Researcher: The target is an Ig-like domain-containing protein from Streptomycetaceae: MGLAAPTAVAAPHATHHAAVQNTKSLVVLWAEARPSSFPPINGTLTIGGTYTCTVGSTVQVGFSSLQIMPTSMPSGAGFLPCGPGVVDAAWQLTSLGTPDVHHGHVSVFPTFDGAGQLPVQLTA

The starting design is an 88-residue minibinder: SNGETEEEQEERLLEILIRVLRKKGIGPKVLEKMDDKDLADLLMEFARQASKEGLPGSAVVKFFMKVFASYDEGPNSEMYKIAEAAAQ

The predicted pose of the binder on its target:
Amino acid sequence: MGLAAPTAVAAPHATHHAAVQNTKSLVVLWAEARPSSFPPINGTLTIGGTYTCTVGSTVQVGFSSLQIMPTSMPSGAGFLPCGPGVVDAAWQLTSLGTPDVHHGHVSVFPTFDGAGQLPVQLTA
Amino acid sequence: SNGETEEEQEERLLEILIRVLRKKGIGPKVLEKMDDKDLADLLMEFARQASKEGLPGSAVVKFFMKVFASYDEGPNSEMYKIAEAAAQ
């Protein structure tokens, strides 16, 4: 039972400010598959986008996902920093190692601050 | 959600998937010809409809795992049985 390192990382901050007065929001914009080059080593899926979190110190982010042909279900969880200037900031999160991760379409089911978000289809 | 069992959620999800397949005209013969992009588009339509009807994302993912566990087996898979039911 070691401490799991958070897999979510705040990327370089975008300076654009959205006009919405939400204190917390998540947008998922992209996915990147890194299939295993060396079986039996698993691959990973990374997803990312922008988020806003102006209250509190951290916010939980997570996802489940599905790829077909072959079936793969990468998932991950982590935390993102919050603060008054965290508006439309970049983020990403990498899944646990998962068999059969591949390039192509993926259906992503994100969670943010303990709540499910609308699913999104991406090309990884 | 409001005291709904896992079985009741699965029944609702099954009904939604059948309805989506019927709307799109996807029986087993069409399903057989679908590539991964076609299937991803179908799953997105299904997931969006399930969300609109109040089913949590965790239930949708669990349902997908169950239905697609055997998809690589072809016509005997649960997904093909559902497509047959939709085509009736």

How does it sit on the target?

Modeller: It has no reliable predicted placement, so its contacts are unknown. All structures and binding effects here are computed rather than measured, and may be mistaken.

Researcher: Should I expect V60I+D72A, in the binder's fourth helix, to boost binding?

Modeller: No, expect no change. A slightly larger hydrophobic side chain and one less negative charge leave the placement unresolved.

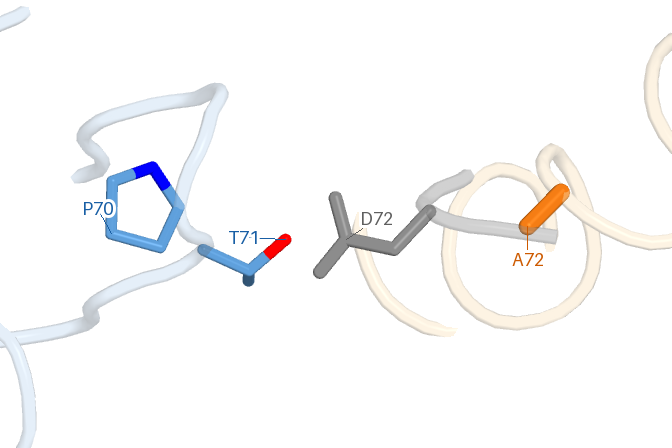
D72A is shown near target P70 and T71, with the old side chain gray, the new one orange and target residues blue. In every panel, a dashed line is a polar contact in that particular model; the description keeps to bonds found in a majority of the models.

Researcher: Assuming K37T+Y71K were built, editing helices 3 and 4, would it beat the start?

Modeller: Probably not; it is predicted to fall short. It trades away an aromatic ring and relocates a positive charge, but there are no dependable contacts to explain the decline.

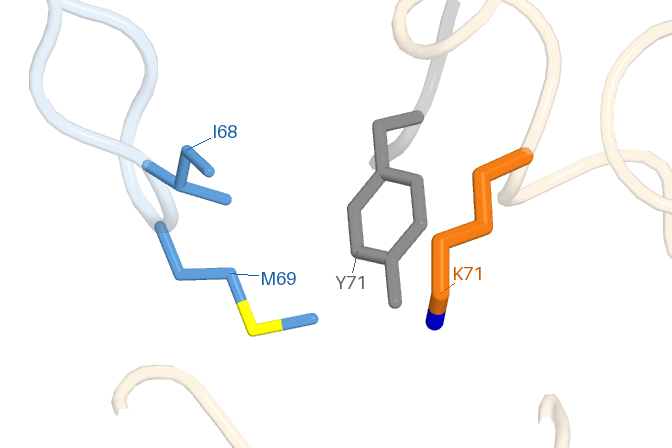
Y71K is shown near target I68 and M69.

Researcher: If the binder carried M44L+A47S in helix 3, would binding get stronger?

Modeller: No, it is expected to weaken instead. This mutant also lacks a settled placement, so the cause is unclear, and the start stays.

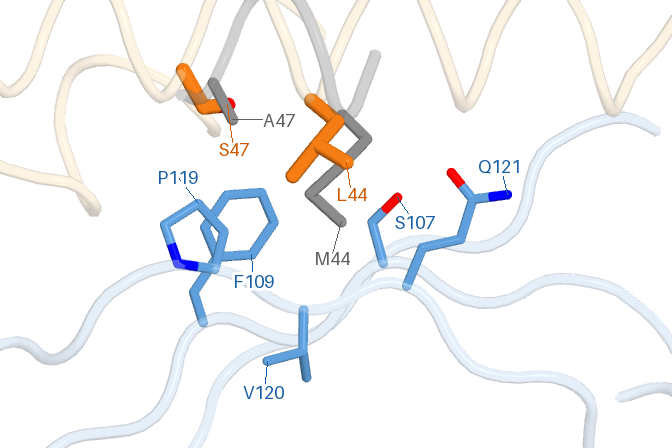
M44L+A47S is shown with target S107, F109 and P119 to Q121.

Researcher: Does A40H+G57Q, enlarging small residues in helices 3 and 4, strengthen the binder's hold?

Modeller: Yes, predicted binding strengthens greatly, making this the best design so far. The binder now has a defined position. Its H40 nestles against target I68, H105, V106 and Q121 and hydrogen-bonds to S107, while its Q57 rests on target F109. Histidine's flat ring and polar nitrogens plausibly suit that partly polar patch, though the edits share the credit.

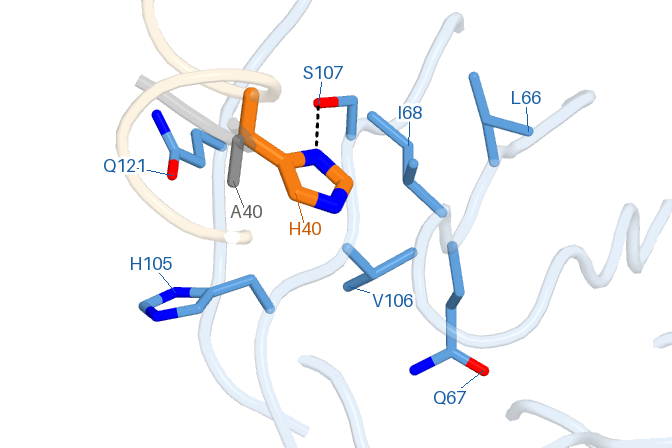
A40H is shown with target I68, H105, V106, S107 and Q121.

Researcher: In that design's helix 3, D36 touches target M69 and H105, and L43 meets target S107 and F109. Should I expect D36S+L43E to boost binding?

Modeller: No, expect a steep decline. The placement becomes uncertain again. Burying a charge beside target F109 could be costly, although D36S may contribute.

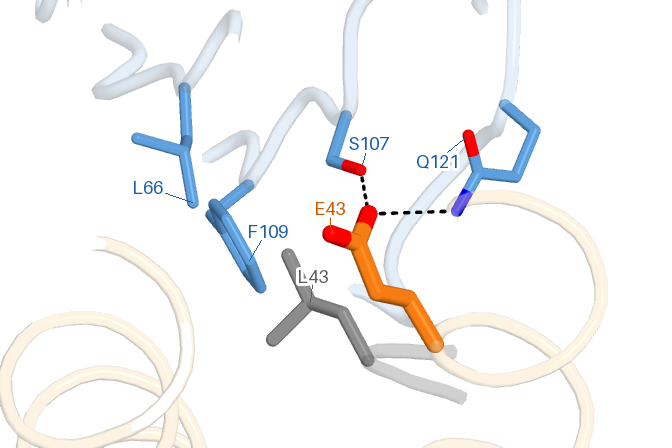
L43E is shown with target L66, S107, F109 and Q121.

Researcher: Binder H40 bonds to target S107, while L55, in a binder loop, has no lasting contact. Would H40T+L55V, if built, beat the best design so far?

Modeller: Probably not; it is predicted to fall far short. Binder T40 reaches only target H105 and Q121, and V55 remains uninvolved. Helix 4 gains contacts while helix 3 loses some. Losing the ring and its hydrogen bond is the likelier cause.

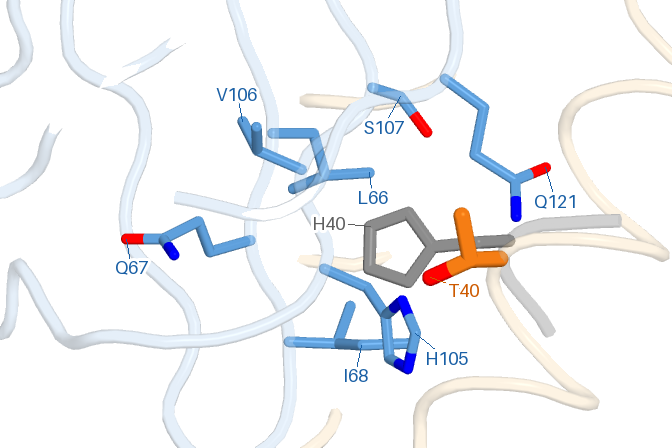
H40T is shown with target I68, H105, S107 and Q121.

Researcher: If the binder carried H40V alone, replacing the ring beside target I68 and S107, would binding get stronger?

Modeller: No, modelled binding weakens sharply, and no reliable placement remains. Valine is shorter and its side chain cannot hydrogen-bond, which suggests that histidine anchors the interface.

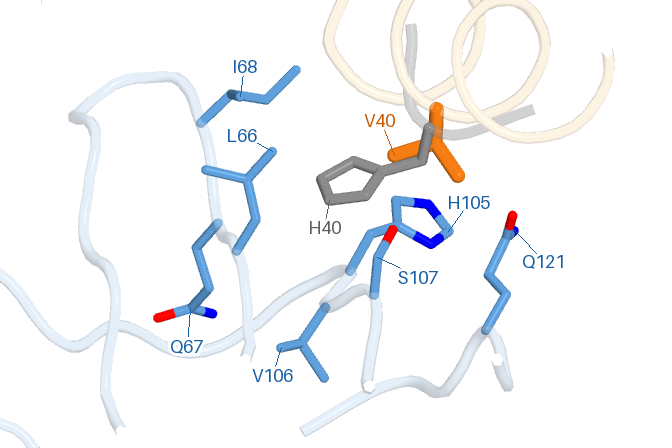
H40V is shown with target I68, H105, V106 and S107.

Researcher: Binder H40 and D41 hydrogen-bond to target S107 and Q121, respectively. Does H40T+D41T strengthen the hold?

Modeller: No, computed binding gets much weaker. Both bonds disappear: T40 lies against target H105 and Q121, and T41 only grazes the latter. The threonines probably lack the reach to replace them.

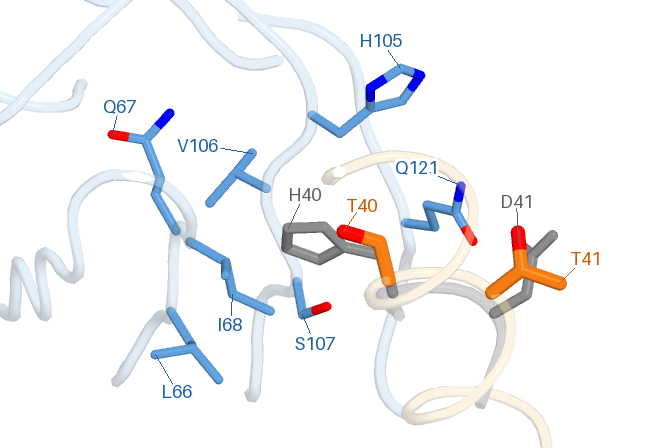
H40T+D41T is shown with target H105, S107 and Q121.

Researcher: Should I expect a boost from H40Y, keeping a ring where histidine meets target I68, H105, V106, S107 and Q121?

Modeller: No, expect a large decline. Tyrosine touches all of those plus target Q67, and bonds to the backbone of I68 and H105. Yet the bond to target S107 goes, and binder D36 and K37 lose contacts. The larger ring may displace that end of helix 3.

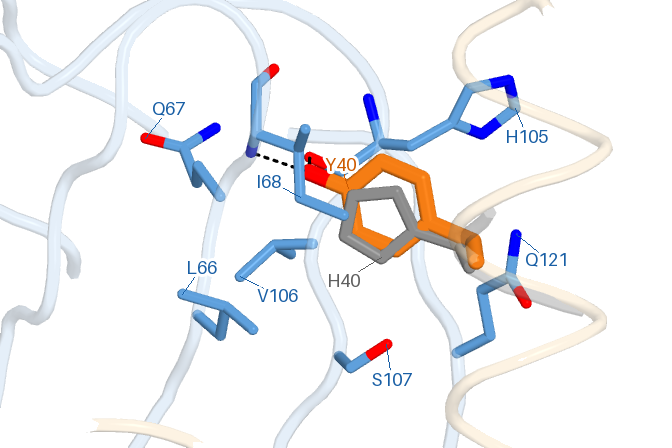
H40Y is shown with target Q67, I68, H105 and S107.

Researcher: Binder Q57 rests on target F109. Assuming Q57H were built, would it beat the best design so far?

Modeller: Probably not; they are predicted to be even. Histidine keeps target F109, adds G116 and P119, and bonds to the Q117 backbone. Binder D36 loses target H105, perhaps offsetting that. Glutamine stays.

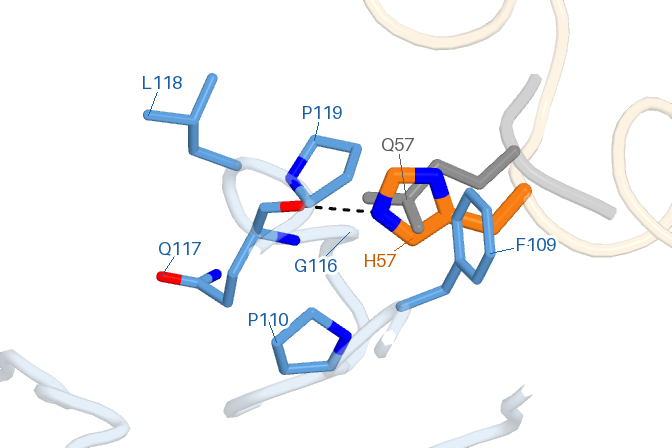
Q57H is shown with target F109, G116, Q117 and P119.

Researcher: Binder S51, in helix 3, has no consistent contact. With S51M, would binding get stronger?

Modeller: Yes, it is predicted to get stronger, and the edit is carried forward. Methionine reaches L118 in a target loop, probably because it is long and hydrophobic enough to cover that leucine. Binder A47 also gains target F109, and binder R48 bonds to the backbone of target P119.

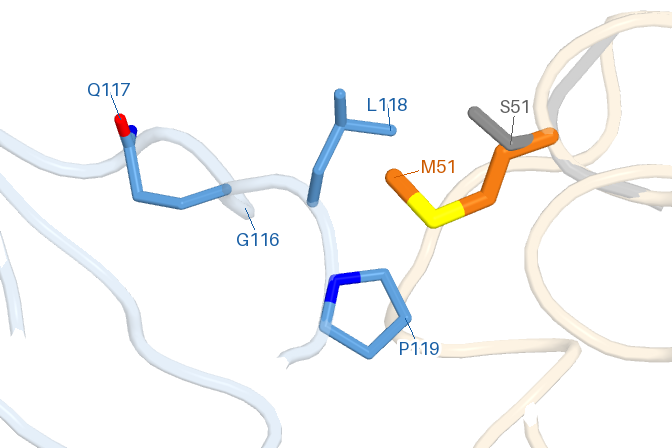
S51M is shown with target G116 to P119.

Researcher: With binder M51 on target L118 and H40 bonded to target S107, does H40S+M51L strengthen the hold?

Modeller: No, predicted binding gets weaker. Serine only brushes the patch histidine filled, and leucine meets target P119 instead of L118. The other replacements of binder H40 make serine a suspect, but neither edit is isolated.

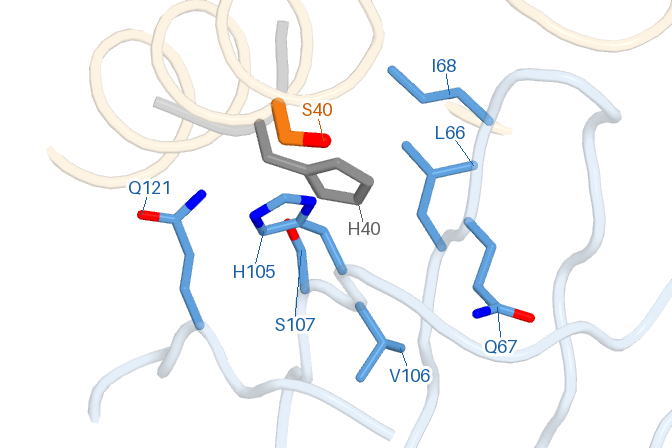
H40S is shown with target I68, H105, S107 and Q121.

Researcher: Binder A69, in helix 4, just grazes target M73. Should I expect A69V to boost binding?

Modeller: No, expect no change. Valine only skims target T71 and M73, so the position seems too peripheral for a little extra bulk to help. Alanine stays.

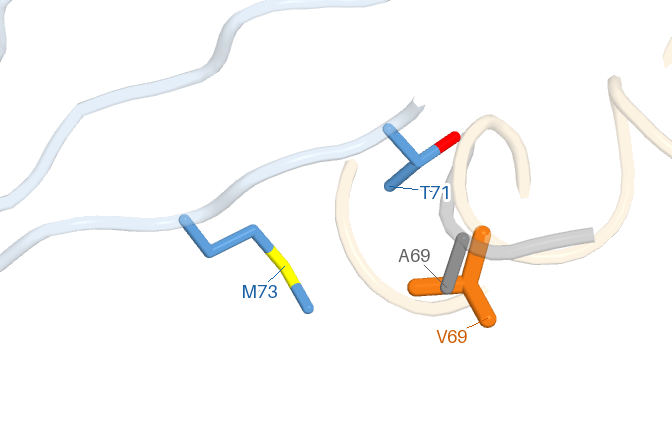
A69V is shown with target T71 and M73.

Researcher: Binder F64 lies against target L66 and F109, and binder M65 against target M73. Would F64H+M65Q, if built, beat the best design so far?

Modeller: Probably not; they come out even in the predictions, so neither edit is kept. Both new side chains retain those partners, suggesting that similar size can preserve the packing here despite greater polarity.

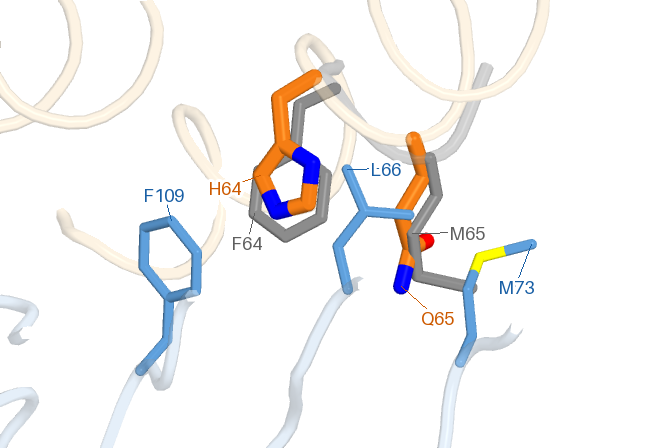
F64H+M65Q is shown with target L66, M73 and F109.

Researcher: Binder L43 contacts target L66 and F109, and binder Y71 contacts target I68. If it carried L43V+Y71F, would binding get stronger?

Modeller: Yes, stronger binding is expected, and this mutant becomes the best design so far. Valine keeps only target L66, and phenylalanine stays on target I68. Binder L39 gains target M69, while binder H40 and F68 add hydrogen bonds to target H105 and T71, respectively. Other contacts go, including binder R48's bond. Trimming these side chains may let the helices settle better, though their separate effects are unknown.

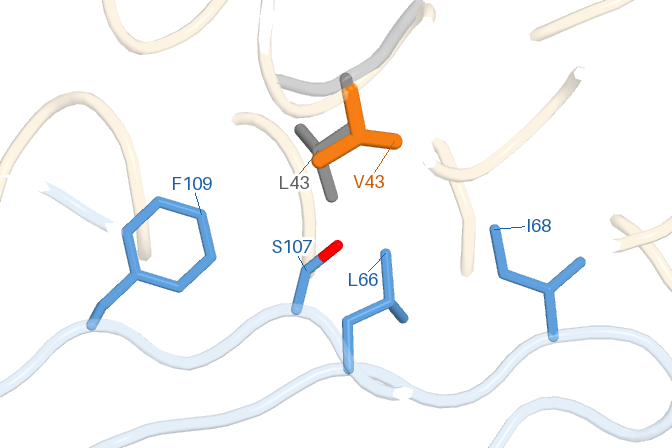
L43V is shown with target L66, I68, S107 and F109.

Researcher: Binder D36 now touches target H105, while binder D72 touches target P70 and bonds to the T71 backbone. Does D36F+D72V strengthen the hold?

Modeller: No, modelled binding gets far weaker. Phenylalanine shifts to target M69, and valine makes no lasting contact. Losing a hydrogen-bonding partner for the target's loop may hurt, as may the added bulk at binder position 36.

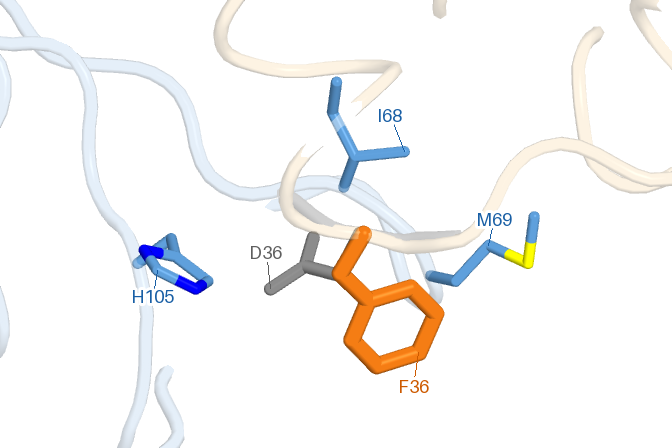
D36F is shown with target I68, M69 and H105.

Researcher: Binder F68 covers target L66 and I68, and its backbone bonds to target T71. Should I expect F68M to boost binding?

Modeller: No, expect about the same. Methionine covers the same pair, although the backbone bond is lost. A sizeable hydrophobic side chain seems sufficient, with or without a ring. Phenylalanine stays.

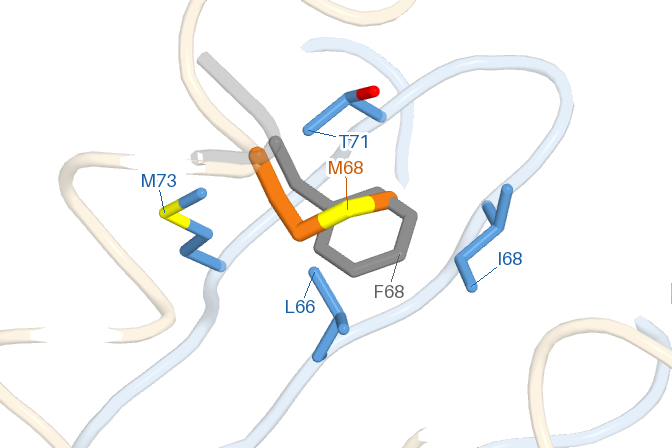
F68M is shown with target L66, I68, T71 and M73.

Researcher: Binder A47 sits against target F109. Assuming A47F were built, would it beat the best design so far?

Modeller: Probably not; it is predicted to fall short. The ring touches target F109 and P119, but binder M51, Q57 and V61 lose target L118, F109 and S64, respectively. It may act as a wedge where alanine allows a close approach.

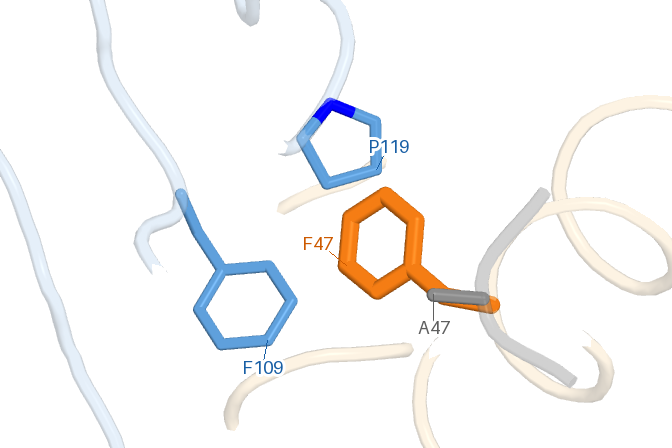
A47F is shown with target F109 and P119.

Researcher: Binder R48 now lacks a stable contact, and binder D72 holds target P70 and T71. With R48L+D72Q, would binding get stronger?

Modeller: No, computed binding stays about the same, so neither edit is kept. Leucine meets target P119, and glutamine bonds to the backbone of target I68 instead of T71. One backbone bond may stand in for the other.

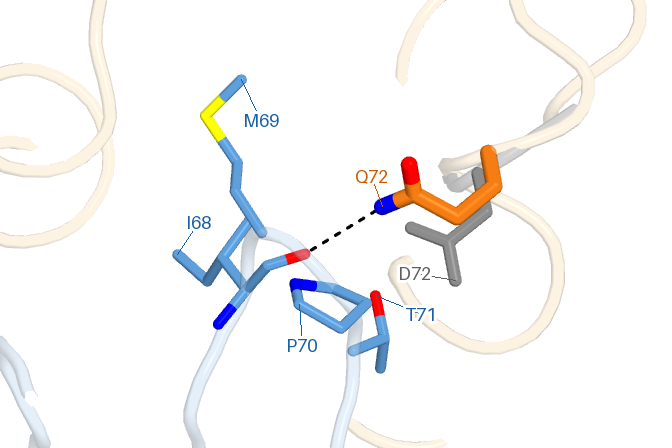
D72Q is shown with target I68 to T71.

Researcher: Which design is best overall?

Modeller: The one carrying A40H+L43V+S51M+G57Q+Y71F. It has a confidently modelled interface and is predicted to bind far better than the start.

Its sequence is: SNGETEEEQEERLLEILIRVLRKKGIGPKVLEKMDDKDLHDLVMEFARQAMKEGLPQSAVVKFFMKVFASFDEGPNSEMYKIAEAAAQ

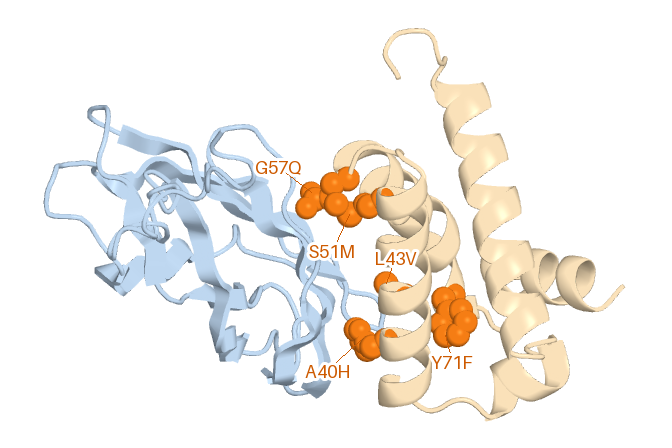
The final complex is shown with the target pale blue, the binder pale orange and side chains that differ from the start as orange spheres.

Researcher: What does this target want from a binder?

Modeller: The predictions favor two helices laid across its strands and neighboring loops. The clearest preference is histidine at binder position 40, fitting among target I68, H105, V106 and Q121 and bonding to S107.

Around it, they favor hydrophobic side chains sized to the space: binder M51 reaching target L118, small A47 against target F109, and the binder's V43, F68 and F71 over target L66 and I68. Polar binder residues supply further hydrogen bonds, D41 to target Q121, and Q57 and D72 to the target's backbone.

They argue against smaller or larger replacements for binder H40 and against bulk at 47. Less certainly, since these edits came in pairs, they disfavor a negative charge at 43 and making both 36 and 72 hydrophobic. Extra contacts at one position are a poor guide when its neighbors lose theirs.